The target is the PCRF domain-containing protein from Bacteria, of which the sequence below may be a single domain.

Target sequence: MNALDFCKGMEIELTAWKAKLYDVMRKIERLSTGEKGKMLMNIQDLNIALTEMEDKIESLKTECPSDWSPQKKKIDDAHVDMRSKYEETMAYIGKASPVSIPG

Starting design, a nanobody: EVQLVESGGGTVQPGGSLRLSCEVSGTFLFIKKWGWDRQAPGKQRELVATITYSGRTTYADSVKGRFAISRDKDKNTVYLEMNNLKPEDTAVYYCDVEYAGPYSFIPERSWGQGTQVTVSS

Every verdict on binding below comes from a computed prediction about the interface, and the structures are modelled too; nothing here was measured. Residues are numbered sequentially along each chain as shown.

Trial 1 makes two neighbouring replacements in CDR2, T52S + Y53R. In the starting design, which is the first reference, the binder's T52 hydrogen-bonds to the target's D55 and packs against it, while the binder's Y53 packs on the target's I48. Summary for T52S + Y53R: a large predicted setback, so the reference is unchanged. The variant's modelled pose is too uncertain to read new contacts from. Serine keeps threonine's hydroxyl, whereas arginine puts a charge where an aromatic ring met a hydrophobic isoleucine. That swap may hurt, but the trial cannot separate the two.

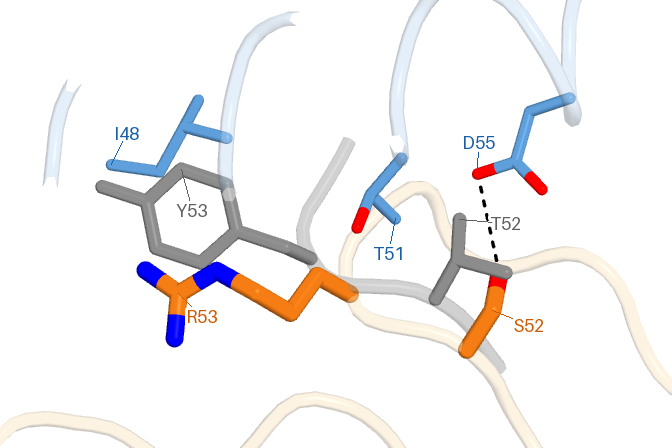
Close-up of T52S + Y53R beside the target's I48, T51 and D55, with the old side chains gray, the new ones orange and the target's residues blue. These views use one predicted model apiece and draw its polar contacts as dashes; the text goes by what most predictions agree on, which may be fewer bonds.

Trial 2 pairs R56N in CDR2 with F105V in CDR3. The binder's R56 packs on the target's D55 and E58; its F105 packs on the target's M25, E29 and I43. Here's my read on R56N + F105V: probably no real difference in affinity, so neither replacement is carried forward. In the model, N56 hydrogen-bonds to the backbone of the target's D55, and V105 packs on L21, Y22 and M25. The binder's Y53 gains contacts with T51 and E52, but its L29 loses L40 and I43. Gains and losses may simply offset each other.

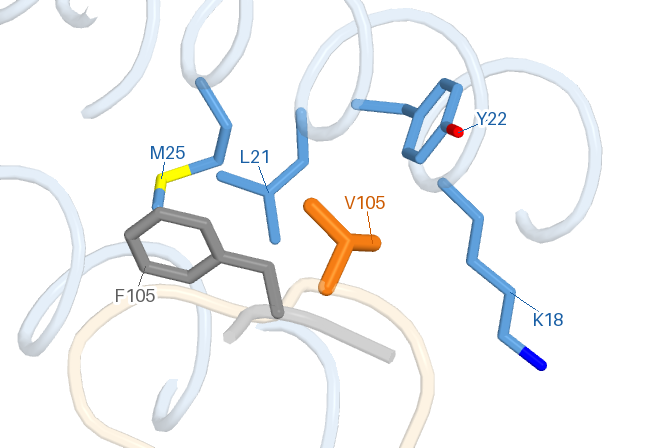
Close-up of F105V near the target's K18, L21, Y22 and M25, with the old binder laid onto the new pose.

Trial 3 tests Y53I alone. In the reference, this CDR2 tyrosine packs on the target's I48. With Y53I, the binder is expected to bind less tightly, and the reference stands. No new contacts can be read with confidence. Isoleucine is hydrophobic enough to sit by I48, so the likely cost is the tyrosine's aromatic ring and hydroxyl.

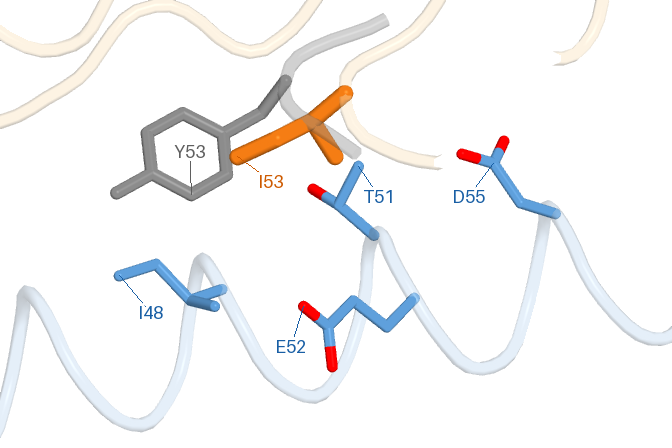
Close-up of Y53I with the target's I48, T51, E52 and D55.

Trial 4 makes the single replacement T52D. The binder's T52 both hydrogen-bonds to the target's D55 and packs on it. If T52D is applied to the binder, binding is predicted to go down sharply, and the reference is kept. The model gives no dependable placement for the new side chain. The probable reason is charge: aspartate brings a second negative group towards the target's D55, and like charges repel.

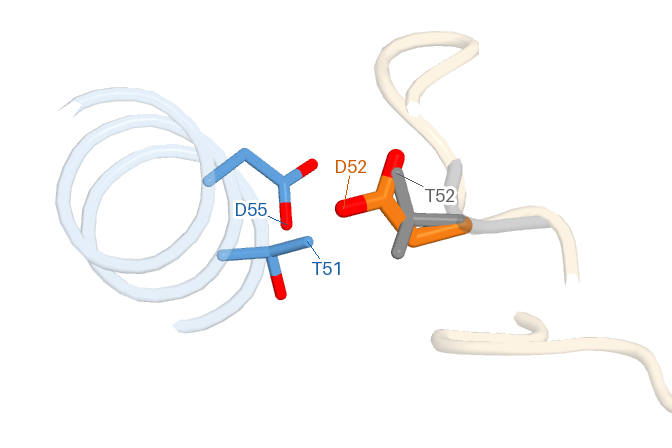
Close-up of T52D with the target's T51 and D55, the variant laid onto the earlier design's pose.

Trial 5 returns to the CDR2 tyrosine with Y53L. The old residue is still the one packing on the target's I48. Y53L, compared with the reference, is predicted to reduce affinity for the target, and it is not carried forward. The new contacts remain unresolved. Leucine, like isoleucine in trial 3, is hydrophobic but has neither ring nor hydroxyl, which fits the idea that this position uses more than greasiness.

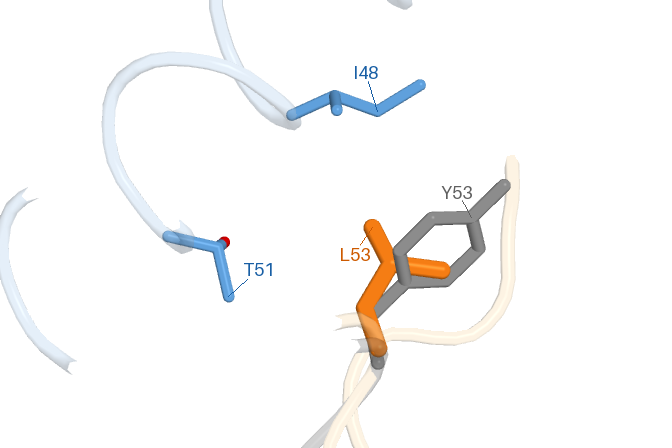
Close-up of Y53L with the target's I48 and T51.

Trial 6 moves to CDR1 with K32T. The binder's K32 forms a salt bridge with the target's E54, although it also lies near the like-charged K18 of the target. Against the target, the K32T variant is predicted to perform far worse than the reference, which therefore stays. Its pose is not reliable enough to list contacts. Threonine is uncharged and cannot replace the salt bridge, and that loss probably outweighs any relief from K18.

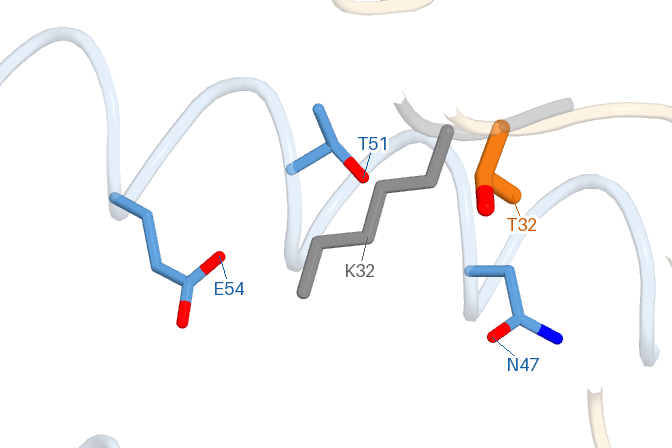
Close-up of K32T with the target's N47, T51 and E54.

Trial 7 changes two adjacent CDR3 residues, F105D + I106F. The binder's F105 packs on the target's M25, E29 and I43, and its I106 packs on the target's Y22. Summary for F105D + I106F: a severe setback, by prediction, with the reference unchanged. Neither new side chain is confidently placed. Aspartate is a poor match for hydrophobic M25 and I43 and shares its charge with E29, so it is the likelier culprit, though I106F was not tested apart.

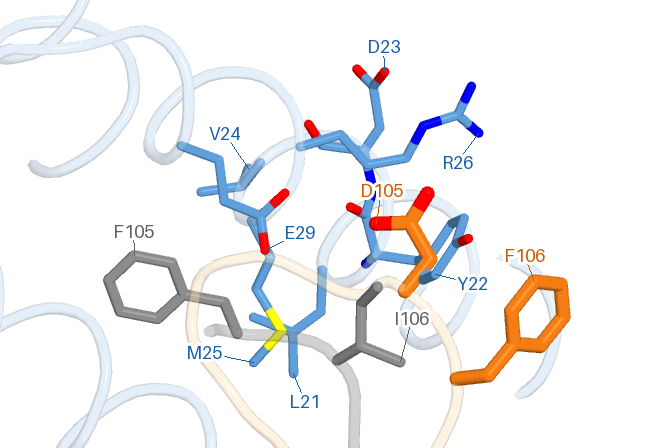
Close-up of F105D + I106F among the target's L21, Y22, M25 and E29 and their neighbours, the variant laid onto the earlier design's pose.

Trial 8 combines Y53R with F105Y. The binder's Y53 packs on the target's I48, and its F105 on the target's M25, E29 and I43. Here's my read on Y53R + F105Y: probably a loss in affinity, so the reference holds. The model does not settle where either side chain goes. Arginine gives up the ring beside I48, and tyrosine adds a polar hydroxyl in a largely hydrophobic spot. Either could contribute, and the trial does not say which.

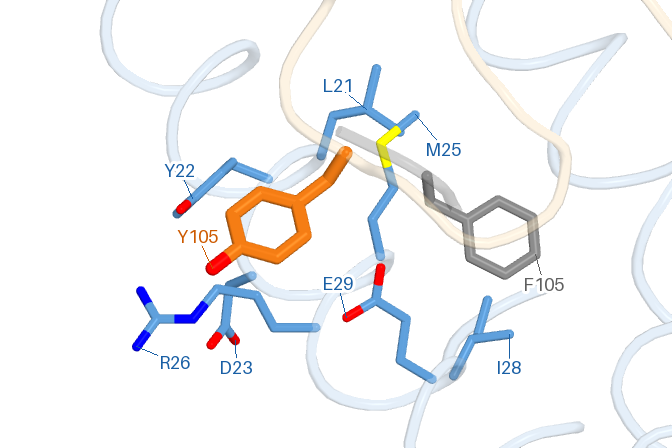
Close-up of F105Y with the target's L21, Y22, M25, E29 and nearby residues, the variant laid onto the earlier design's pose.

Trial 9 joins K32N in CDR1 to R56K in CDR2. The binder's K32 has its salt bridge with the target's E54, and its R56 packs on the target's D55 and E58. With K32N + R56K, the binder is expected to bind much less tightly, and the reference remains. No trustworthy contacts emerge. R56K keeps the positive charge while K32N removes one, so the missing partner for E54 is a reasonable suspect, in line with K32T, but not a proven one.

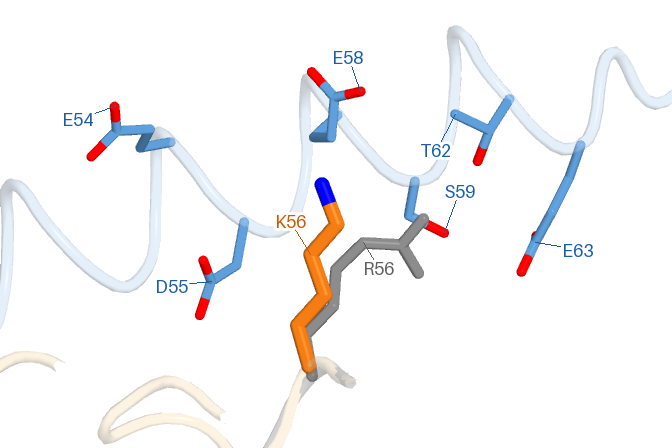
Close-up of R56K with the target's D55, E58, E63 and nearby residues, the variant laid onto the earlier design's pose.

Trial 10 pairs R56K with Y103W. The binder's R56 packs on the target's D55 and E58, and its CDR3 residue Y103 packs on the target's K36. If R56K + Y103W is applied to the binder, binding is predicted to go down; the reference is retained. The contacts are again unclear and do not explain the result. Tryptophan is bulkier than tyrosine and lacks its hydroxyl, which may suit the site beside K36 less well.

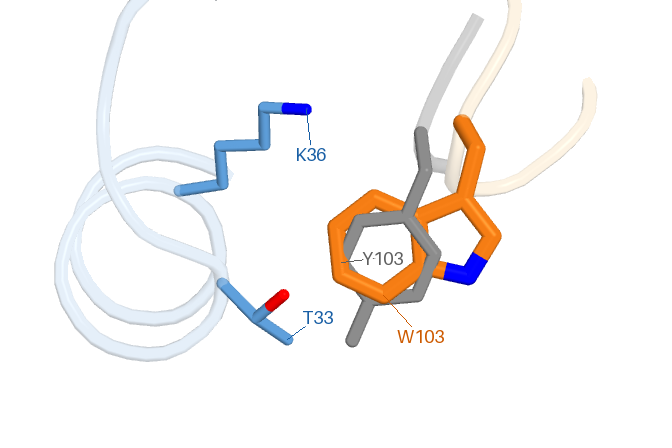
Close-up of Y103W with the target's T33 and K36.

Trial 11 combines R56N with A100T in CDR3. The binder's R56 packs on the target's D55 and E58, while its A100 has no steady contact with the target. R56N + A100T, compared with the reference, is predicted to enhance affinity for the target, and both replacements are carried into a new reference. N56 hydrogen-bonds to the backbone of the target's D55, and T100 lightly meets N47. The binder's S54 adds a backbone hydrogen bond to D55, Y103 reaches L40, and F105 reaches L46. These added contacts probably help, but credit cannot be divided between the two replacements.

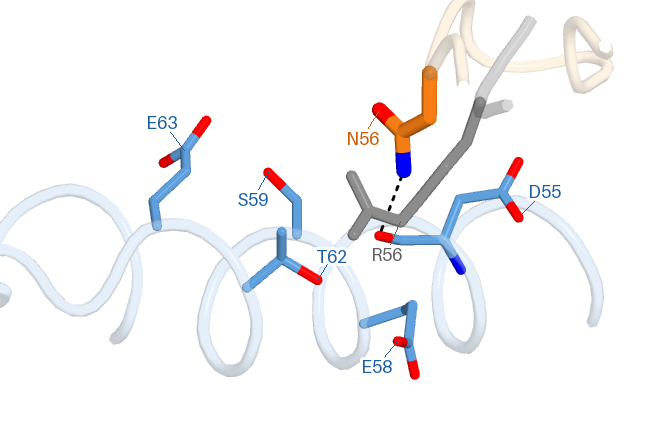
Close-up of R56N with the target's D55, E58, S59, T62 and E63.

Trial 12 applies Y53F + T100K to this new reference. The binder's Y53 now packs on the target's I48 and E52, and its T100 only grazes N47. Against the target, the Y53F + T100K variant is predicted to perform far worse than the reference, which is kept. Neither new side chain has a dependable position. Phenylalanine retains the ring but loses the hydroxyl, and lysine introduces a charge; either change might matter.

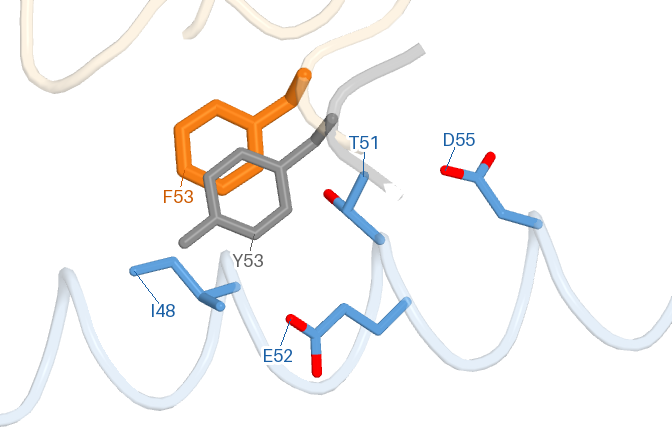
Close-up of Y53F with the target's I48, T51, E52 and D55.

Trial 13 makes two CDR3 replacements, T100L + I106M. In the reference, the binder's T100 lightly touches the target's N47, and its I106 lightly touches Y22. Summary for T100L + I106M: a predicted setback, so neither is kept. Here the new contacts are visible: L100 packs on N47 and M106 on Y22, but the binder's F105 loses L46 and N47. Fuller contact at two positions apparently does not repay what F105 gives up.

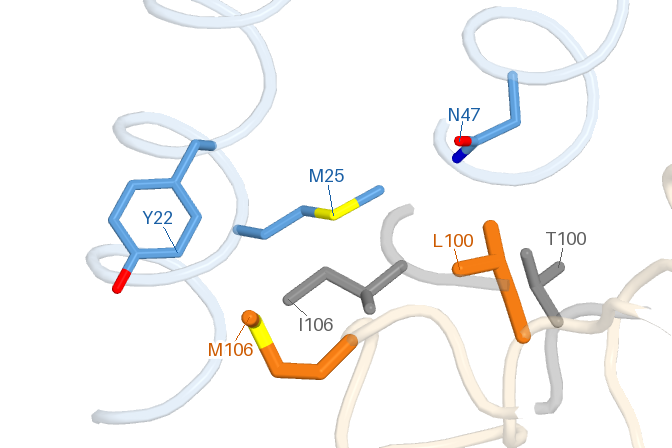
Close-up of T100L + I106M with the target's Y22, M25 and N47.

Trial 14 tests G101L alone. This CDR3 glycine makes no steady contact with the target. Here's my read on G101L: probably a gain in affinity, and the replacement joins the reference. Yet L101 makes no steady contact either, so the contacts do not explain the result. Glycine is unusually flexible, and leucine may steady the loop, but that is only a guess.

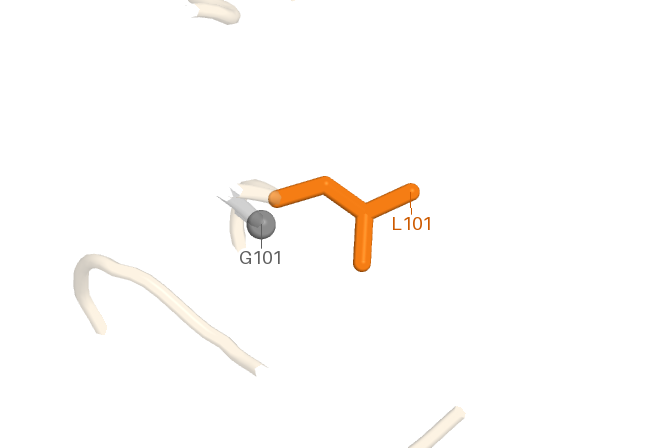
Close-up of G101L, with no target residue near enough to be drawn.

Trial 15 changes two neighbours in CDR1, F28L + L29V. The binder's F28 has no steady target contact; its L29 packs on the target's I43 and Q44 and makes a backbone hydrogen bond to Q44. With F28L + L29V, the binder is expected to bind more tightly, and both replacements enter the reference. L28 now brushes L40 and Q44, while V29 has no steady contact. Elsewhere, the binder's Y53 gains packing on T51 and its T100 a hydrogen bond to N47. Those gains may outweigh what L29 loses, though the pair cannot be untangled.

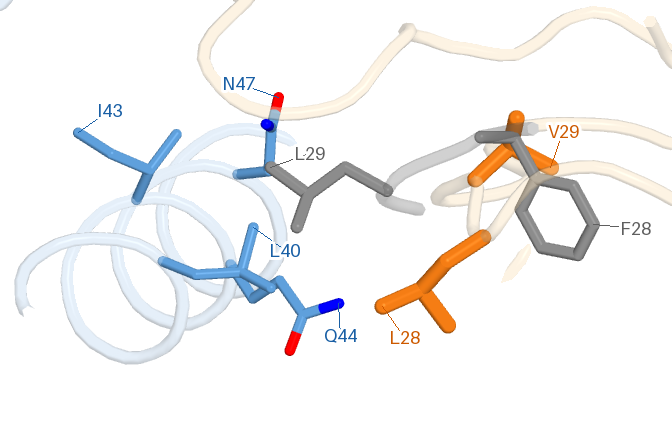
Close-up of F28L + L29V with the target's L40, I43, Q44 and N47.

Trial 16 combines S54D in CDR2 with Y103F in CDR3. The binder's S54 packs on the target's D55 and hydrogen-bonds to it, including through its backbone; its Y103 packs on the target's K36 and L40. If S54D + Y103F is applied to the binder, binding is predicted to go down steeply, and the reference stays. The new contacts cannot be read. Aspartate would set a negative charge against D55, a likely source of harm, though losing the tyrosine's hydroxyl may also count.

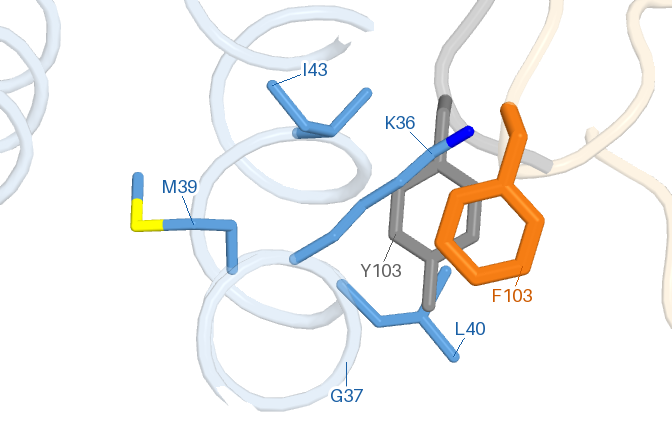
Close-up of Y103F with the target's K36, G37, M39, L40 and I43, the variant laid onto the earlier design's pose.

The best design overall is the reference from trial 15, carrying F28L + L29V + R56N + A100T + G101L. It is predicted to bind far better than the starting design, with moderate confidence in its modelled interface.

Final design: EVQLVESGGGTVQPGGSLRLSCEVSGTLVFIKKWGWDRQAPGKQRELVATITYSGNTTYADSVKGRFAISRDKDKNTVYLEMNNLKPEDTAVYYCDVEYTLPYSFIPERSWGQGTQVTVSS

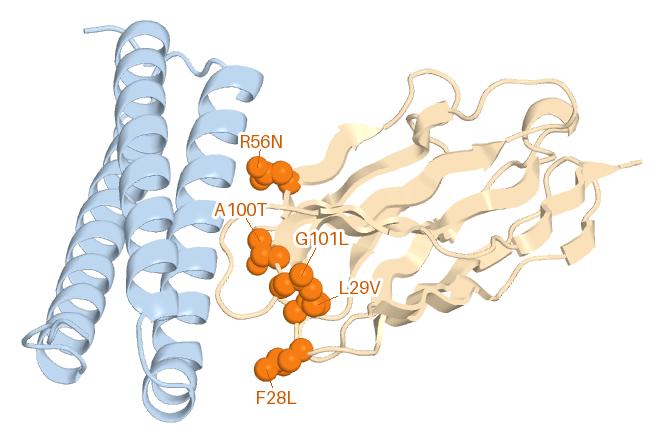
The whole final complex, with the target pale blue, the binder pale orange and the side chains that differ from the start shown as orange spheres.

For this target, the predictions favor a polar CDR2 around the target's D55. Threonine at 52 and serine at 54 both hydrogen-bond to it, and asparagine at 56 bonds to its backbone. Avoid acids here: T52D alone is predicted to be very costly, and S54D appears in a similarly poor pair. Asparagine at 56 is supported only in combination, as is the case against lysine there.

Keep tyrosine at 53, where isoleucine and leucine each fall short alone and arginine and phenylalanine do so in pairs. Keep a positive charge at 32 to meet the target's E54. At 105, favor a large, purely hydrophobic ring against the target's M25, I43 and L46; valine is tolerated in one pair, while aspartate and tyrosine appear only in losing ones. Tyrosine at 103 also looks worth keeping, though its replacements were never tested alone.

Threonine at 100 can hydrogen-bond to the target's N47, and pairs placing lysine or leucine there do worse. Finally, leucine at 101 is favored without touching the target, a reminder that visible contacts do not account for everything.